Client: How does a binder grip a helical surface made largely of small hydrophobic side chains, with aromatic and charged groups scattered among them? The target is an HTH-domain transcriptional regulator from Halapricum desulfuricans, possibly just one domain of it.

Target: MPQSFQEVAAAEPDPDQALAIVFGLNGSERTAYAALCESDEPMSVQELADELDCALTTAYRIVDTLEAHRLVESKIIRDSTCQRSVYEAADPAVVAERMEAQVDQAYTDCRNAVETFATDPVADCGLFESGDRK

Starting 87-residue minibinder: SRRRRRYAEQARLNVLRVVAGQIVEYLYGQIRDEVEDPEDARELRRIHRKYVERISRAKNAEELMRLFKEYLRAMKRFLRRIRRKQQ

Predicted starting complex, target first:
């Protein structure tokens, strides 16, 4: 989470900060997501646990959280004798689109509040007028 | 699912907090530039800090939007008073 609104407003967030802001991911979850994004192949939970140097149960919880945010997807790899679950990062273009949609919705909500306030007859003043014509 | 809905609601709250905060900082700066009396500037800063803190601690989008609207009303009343006083 950002330290303050003023710090967030003044800085251009890097991709890691954007993930923390939009999805509320902790450090371990962001590290795991980065590992999955950088991997050329989908990873099993065991491979992720090894990469992160963490317990297998921890890796399961992290992957479960990332999947719930739709940041990773599971798939099953099959051969003639066995199946195993692997995980890969969701398409970065789709994730970016979702993040943009959330930002757009937040601006819409705040703009609506400002516009409703600007039309209040008792408190009408020029300071709250939008950049568009009245 | 309920779990994915909860995560989606948290994400919305997080982004809304940032966007509302940006608008709050912008409005504070605009109003501050009109204030001539140092005592009025101190009061404006006190109101601003109160709402920045409350918005940062909002637990959900509904509470955050309520606080944001309260801020807008407080700033509008303050600005009207200042403009009237400084005429």
């Amino acid at each position: 989470m950002p330290q303050s609104f003023q710090e967030v407003a003044a800085a251009e967030p890097d991709p890691d900060q954007a993930l923390a802001i939009v999805f509320g991911l902790n450090g371990s979850e962001r590290t795991a997501y980065a590992a999955l994004c950088e991997s050329d192949e989908p990873m099993s939970v065991q491979e992720l646990a090894d990469e992160l140097d963490c317990a297998l149960t921890t890796a399961y919880r992290i992957v479960d959280t990332l999947e719930a945010h739709r940041l990773v997807e599971s798939k099953i790899i099959r051969d003639s004798t066995c199946q195993r679950s692997v995980y890969e990062a969701a398409d970065p273009a789709v994730v970016a689109e979702r993040m943009e949609a959330q930002v757009d919705q937040a601006y819409t909500d705040c703009r609506n509040a400002v516009e409703t306030f600007a039309t209040d007859p008792v408190a009408d003043c020029g300071l709250f007028e939008s950049g568009d014509r009245k | 699912s309920r779990r994915r809905r909860r995560y989606a609601e948290q994400a919305r709250l997080n982004v809304l907090r940032v966007v509302a905060g940006q608008i709050v900082e912008y409005l504070y700066g605009q109003i501050r530039d009109e204030v001539e009396d140092p005592e009025d500037a101190r009061e404006l800063r006190r109101i601003h800090r109160k709402y920045v803190e409350r918005i940062s601690r909002a637990k959900n989008a509904e509470e955050l939007m309520r606080l944001f609207k309260e801020y807008l009303r407080a700033m509008k009343r303050f600005l009207r008073r200042i403009r009237r006083k400084q005429q």

Consultant: It has to fit the nonpolar surface closely while giving buried polar groups partners. This binder uses its first and third helices. All structures and binding effects here are computed, not measured.

Client: What does A11T do? The binder's Ala11 rests against target Val22.

Consultant: Predicted binding is improved, making this the current lead. Thr11 adds contact with target Phe23 and a hydrogen bond to the Val22 backbone, so its methyl and hydroxyl probably both help.

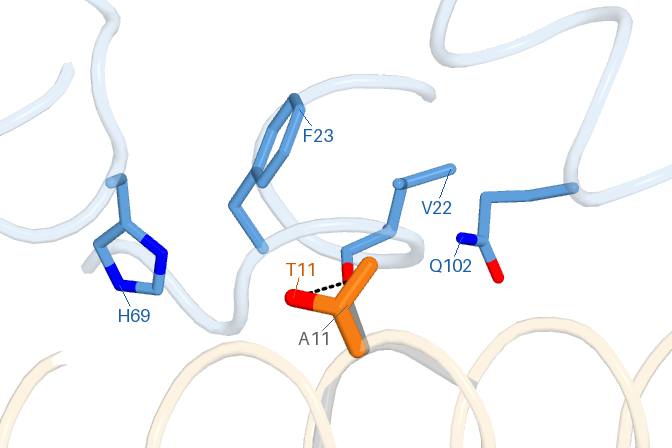
A11T (old side chain gray, new orange) with target Val22, Phe23, His69 and Gln102 in blue. These views use one predicted model apiece and draw its polar contacts as dashes; some don't hold up in repeat predictions, and the text doesn't count them.

Client: And R4M with V19I? Arg4 touches target Ala68, while Val19 meets Ala106, Tyr107 and Cys110.

Consultant: The pair ranks lower and is dropped. Met4 lies against target Arg70, and Ile19 keeps valine's partners. Lost charge or extra bulk could be responsible.

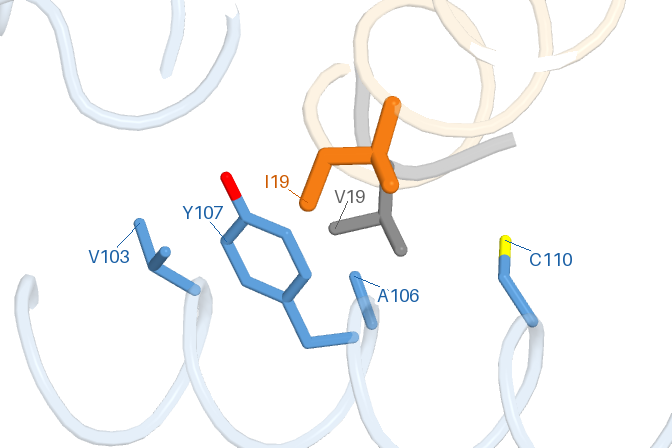
V19I with target Val103, Ala106, Tyr107 and Cys110.

Client: What about A20R? Ala20 only grazes target Cys110.

Consultant: It is predicted to impair binding severely, and the complex cannot be modelled with confidence. Perhaps a long, charged side chain has no room there.

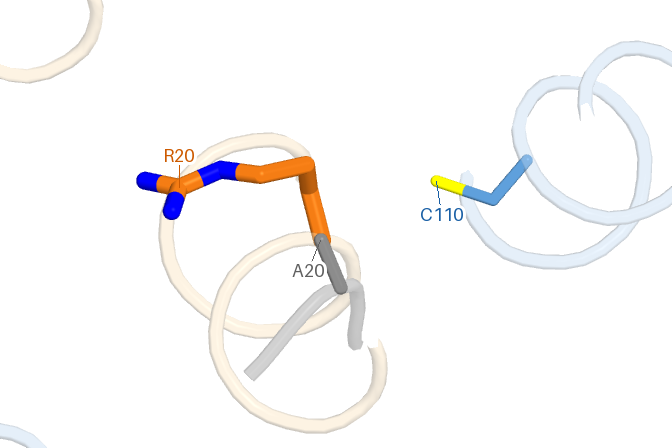
A20R with target Cys110.

Client: How does Y26E fare? Tyr26 has no consistent contact with the target.

Consultant: It outperforms the current lead in silico and replaces it. Glu26 touches target Leu127, though that contact alone hardly explains the gain.

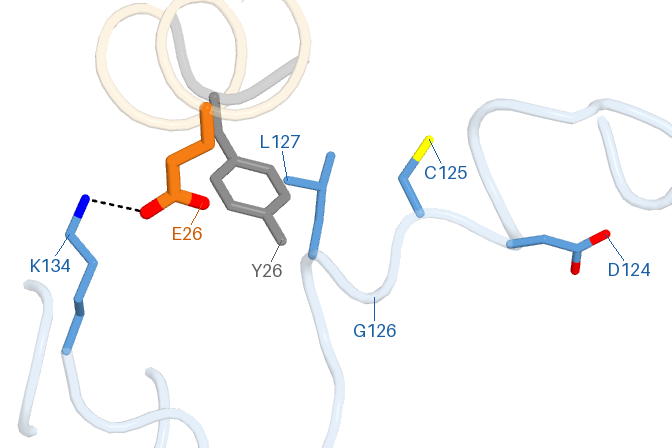
Y26E with target Asp124, Cys125, Gly126, Leu127 and Lys134.

Client: And R83Q, where the arginine brushes target Pro121?

Consultant: Predicted binding is essentially unchanged, so Arg83 stays. Gln83 makes no lasting contact, and the binder's Glu26 and Lys76 lose touch with target Leu127 and Asp120, respectively. Position 83 seems peripheral.

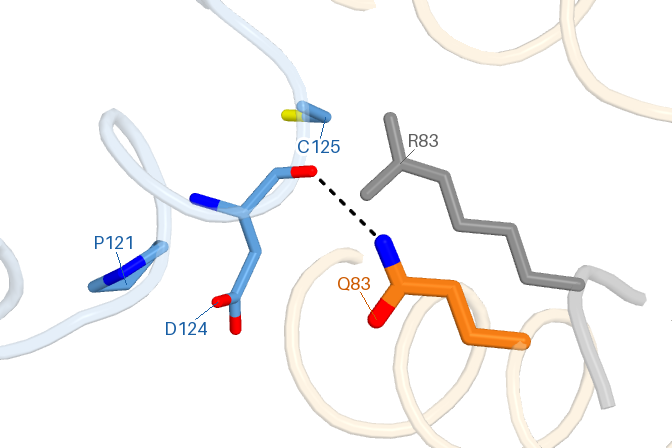
R83Q with target Pro121, Asp124 and Cys125.

Client: What of Y7A with V18L? Tyr7 covers target Thr65, Ala68 and His69, and Val18 skims Ile21.

Consultant: This mutant ranks higher and becomes the current lead. Ala7 retains target Ala68 and His69, Leu18 settles against Ile21, and the binder's Thr11 gains a hydrogen bond to His69. Removing the ring may allow a closer fit, or leucine's reach may help; the effects cannot be separated.

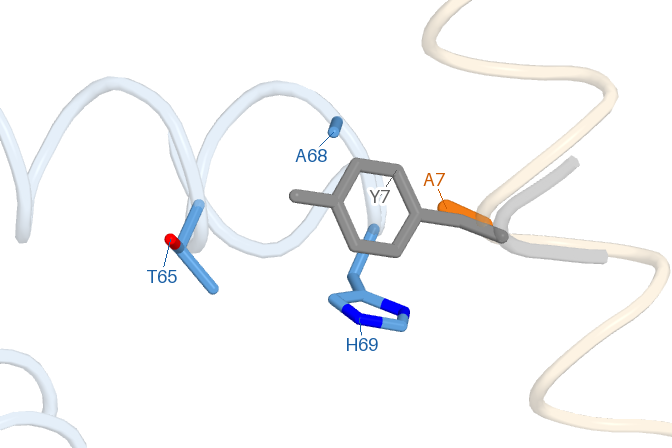
Y7A with target Thr65, Ala68 and His69.

Client: Does D33E matter? Asp33 makes no regular target contact.

Consultant: It is predicted to be neutral and is not kept. Glu33 also stays clear of the target and carries the same charge.

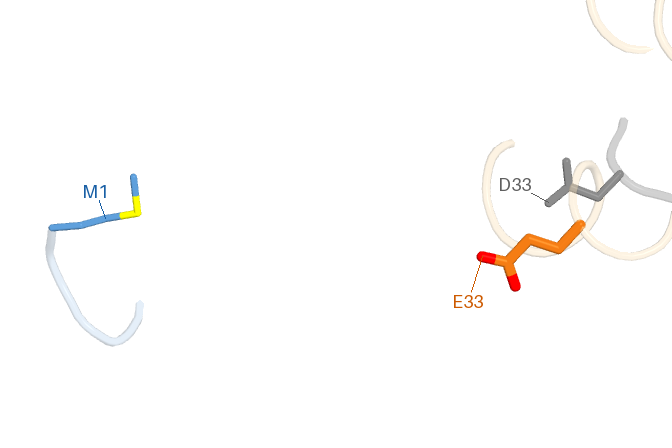
D33E with target Met1.

Client: And R12S? Arg12 forms a salt bridge with target Asp109.

Consultant: Predicted binding is reduced. Ser12 hydrogen-bonds to target Gln102, but the salt bridge disappears, as does the bond from binder Gln22 to target Tyr107. A short, neutral side chain apparently cannot replace the charge pair.

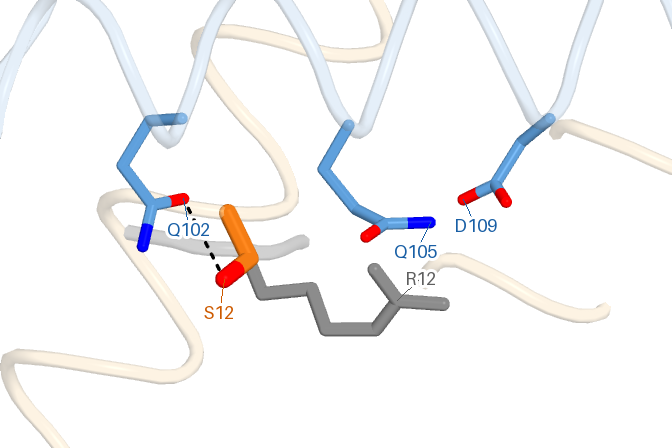
R12S with target Gln102, Gln105 and Asp109.

Client: Take R3S, G21P, I23F and Q30K together. Arg3 pairs with target Asp64, Gly21 has no stable partner, Ile23 touches Cys110 and Leu127, and Gln30 meets Cys125.

Consultant: The combination is predicted to improve binding, and all four enter the current lead. Phe23 spreads across target Tyr107, Cys110, Arg111, Val114 and Phe128. Lys30 hydrogen-bonds to the target's Gly126 backbone and leans on Leu127. Ser3 gives up the salt bridge, and Pro21 makes no steady contact. Better hydrophobic filling by the ring is plausible, but no mutation is isolated.

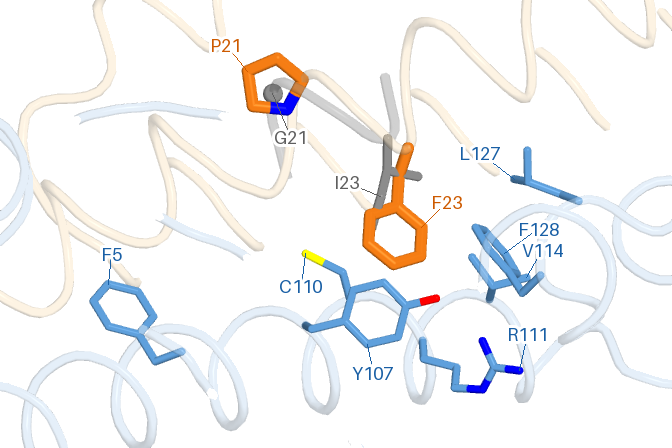
I23F and G21P with target Phe5, Tyr107, Cys110, Arg111, Val114 and Phe128.

Client: What happens with A7Y and R12N? Ala7 sits against target His69 and Ala68, and Arg12 pairs with Asp109.

Consultant: This mutant ranks far lower. Tyr7 gains no partners over alanine, and Asn12 only brushes target Gln102. Losing the salt bridge probably contributes, as with serine, and the ring may add crowding.

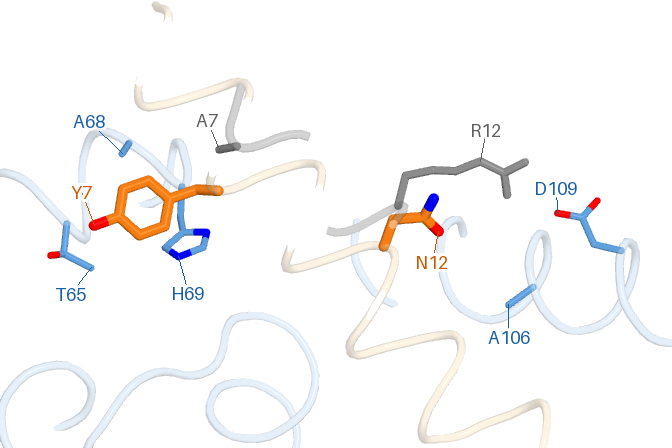
A7Y and R12N with target Thr65, Ala68, His69 and Asp109.

Client: And R4L, T11W, L27F and R83V? Arg4 touches target Ala68 and Arg70. Thr11 contacts Val22, Phe23 and Gln102 and bonds to His69. Leu27 meets Leu127, and Arg83 grazes Pro121 and Cys125.

Consultant: Predicted binding is greatly reduced. Trp11 reaches target Arg98 but leaves Val22, whose backbone also loses its hydrogen bond to binder Asn14. Phe27 moves to target Val114 and Phe117, while Leu4 and Val83 make little or no contact. Tryptophan may be too bulky, although any of the four could contribute.

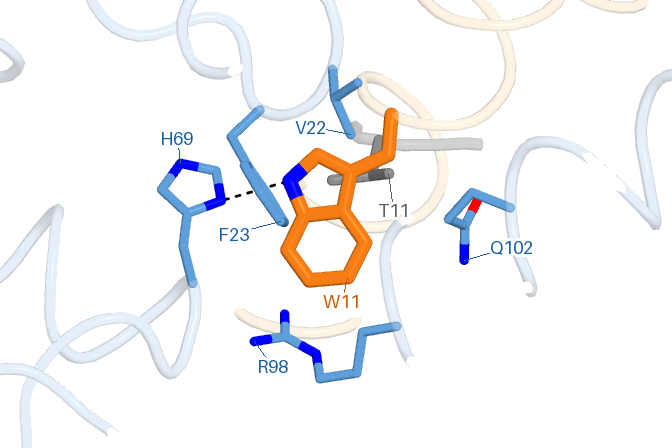
T11W with target Val22, Phe23, His69, Arg98 and Gln102.

Client: How about L79E? Leu79 lightly touches target Val122 and Cys125.

Consultant: It ranks about level, so Leu79 remains. The binder shifts, Glu79 finds no steady partner, and Lys76 loses target Asp120 and Val122. Those contacts may be dispensable.

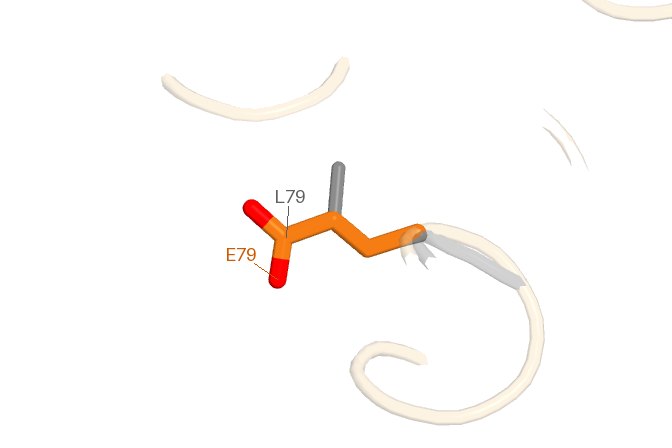
L79E, with the old binder laid onto the new pose and no target residue near enough to draw.

Client: And M65H? Met65 lies against target Asp109 and Cys110.

Consultant: That is predicted to be deleterious. His65 keeps only a faint contact with Asp109, the pose moves, and the binder's Lys69 leaves target Ala113. A flexible, nonpolar chain probably fits better than a rigid, polar ring.

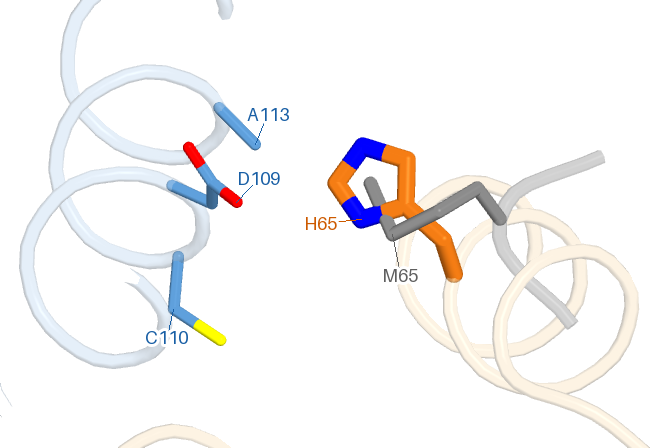
M65H with target Asp109, Cys110 and Ala113.

Client: What about E34W, K69M, R73T and K76Y? Glu34 grazes target Cys125, Lys69 touches Ala113, and Arg73 meets Phe117. Lys76 contacts Phe117 and Val122 and forms a salt bridge with Asp120.

Consultant: Predicted binding is about the same, and none is adopted. Met69, Thr73 and Tyr76 all touch target Phe117, while Trp34 has no steady partner. This edge seems tolerant, though gains could be masking the lost salt bridge.

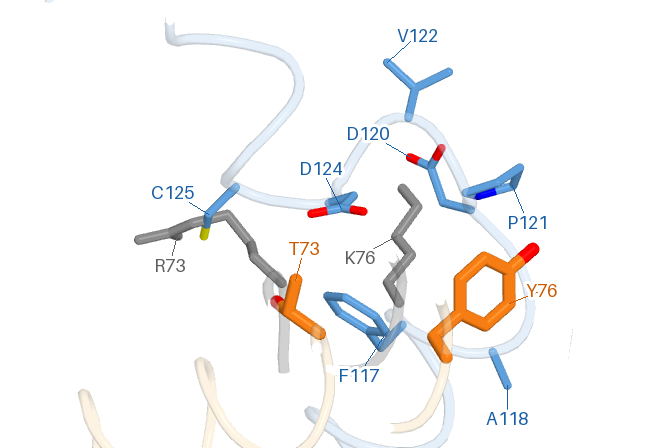
K76Y and R73T with target Phe117, Asp120, Pro121 and Val122.

Client: And A7G, given alanine's contact with target Ala68 and His69?

Consultant: It underperforms in silico. Gly7 scarcely reaches either residue. The methyl probably supplies useful packing, and glycine also tends to destabilize helices.

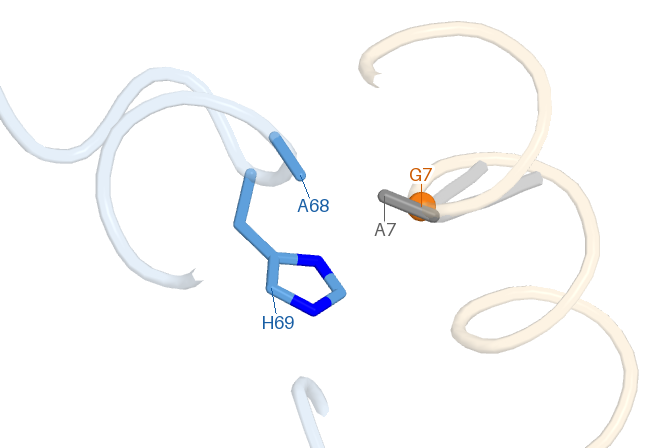
A7G with target Ala68 and His69.

Client: How do R12I and L72F do? Arg12 has its salt bridge to target Asp109, and Leu72 nestles against Ala113, Val114 and Phe117.

Consultant: Together they are predicted to impair binding. Ile12 merely skims target Gln102, and Phe72 trades Ala113 for Phe128. The missing salt bridge could suffice to explain this, leaving phenylalanine's own effect uncertain.

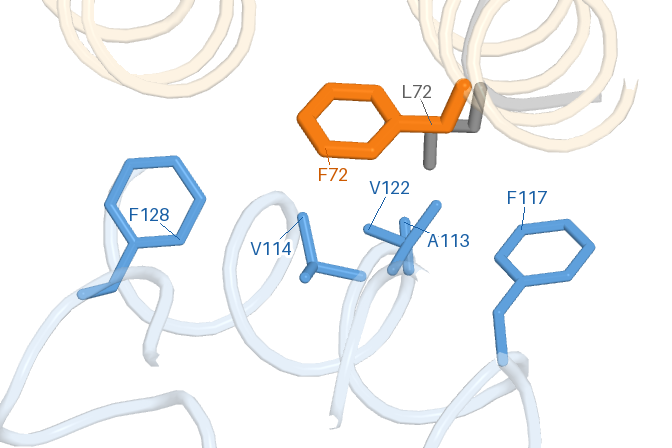
L72F with target Ala113, Val114, Phe117 and Phe128.

Client: And A7Q, L18Y, M65Q and R80K? Ala7 touches target Ala68 and His69, Leu18 meets Ile21, Met65 covers Asp109 and Cys110, and Arg80 pairs with Asp120.

Consultant: The mutant ranks much lower. Gln7 adds a hydrogen bond to target His69 and Tyr18 reaches Val8, but Gln65 and Lys80 lose their contacts. The loss at position 65 echoes M65H, though the cause may be shared.

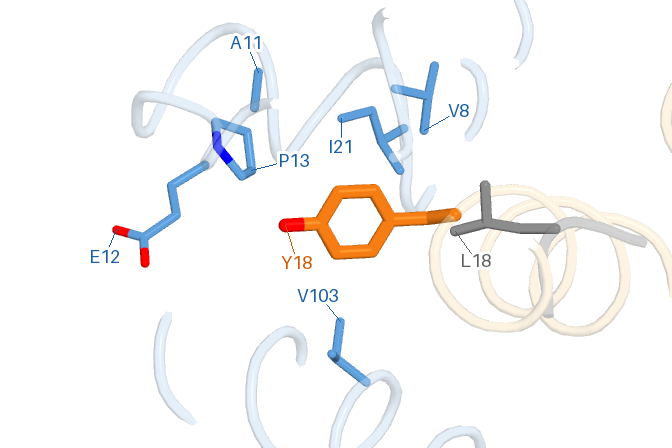
L18Y with target Val8, Ala11, Glu12, Pro13, Ile21 and Val103.

Client: Which design is best overall?

Consultant: The one carrying R3S, Y7A, A11T, V18L, G21P, I23F, Y26E and Q30K. It ranks far above the start, with a confidently predicted interface.

Its sequence: SRSRRRAAEQTRLNVLRLVAPQFVEELYGKIRDEVEDPEDARELRRIHRKYVERISRAKNAEELMRLFKEYLRAMKRFLRRIRRKQQ

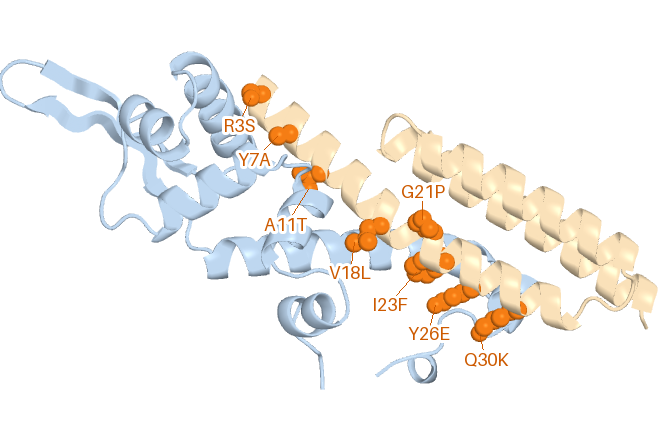
The whole final complex, target pale blue and binder pale orange, with side chains that differ from the start as orange spheres.

Client: So what does this target want?

Consultant: On the binder's first helix, the predictions favor alanine at 7 against target Ala68 and His69, threonine at 11 for packing and hydrogen bonding, and arginine at 12 opposite Asp109. Binder Val15, Leu16 and Val19 form a nonpolar strip along the target's helices. Leu18, Phe23 and Lys30 extend the interface, though each arrives alongside other mutations.

On the third helix, the predictions favor a flexible, nonpolar Met65, with Phe68 and Leu72 covering the target from Cys110 to Phe117. Binder positions 33, 79 and 83 tolerate the substitutions tried. The mutations to avoid are arginine at 20, glycine at 7, polar replacements at 65, uncharged ones at 12 and, less certainly, a bulky ring at 11.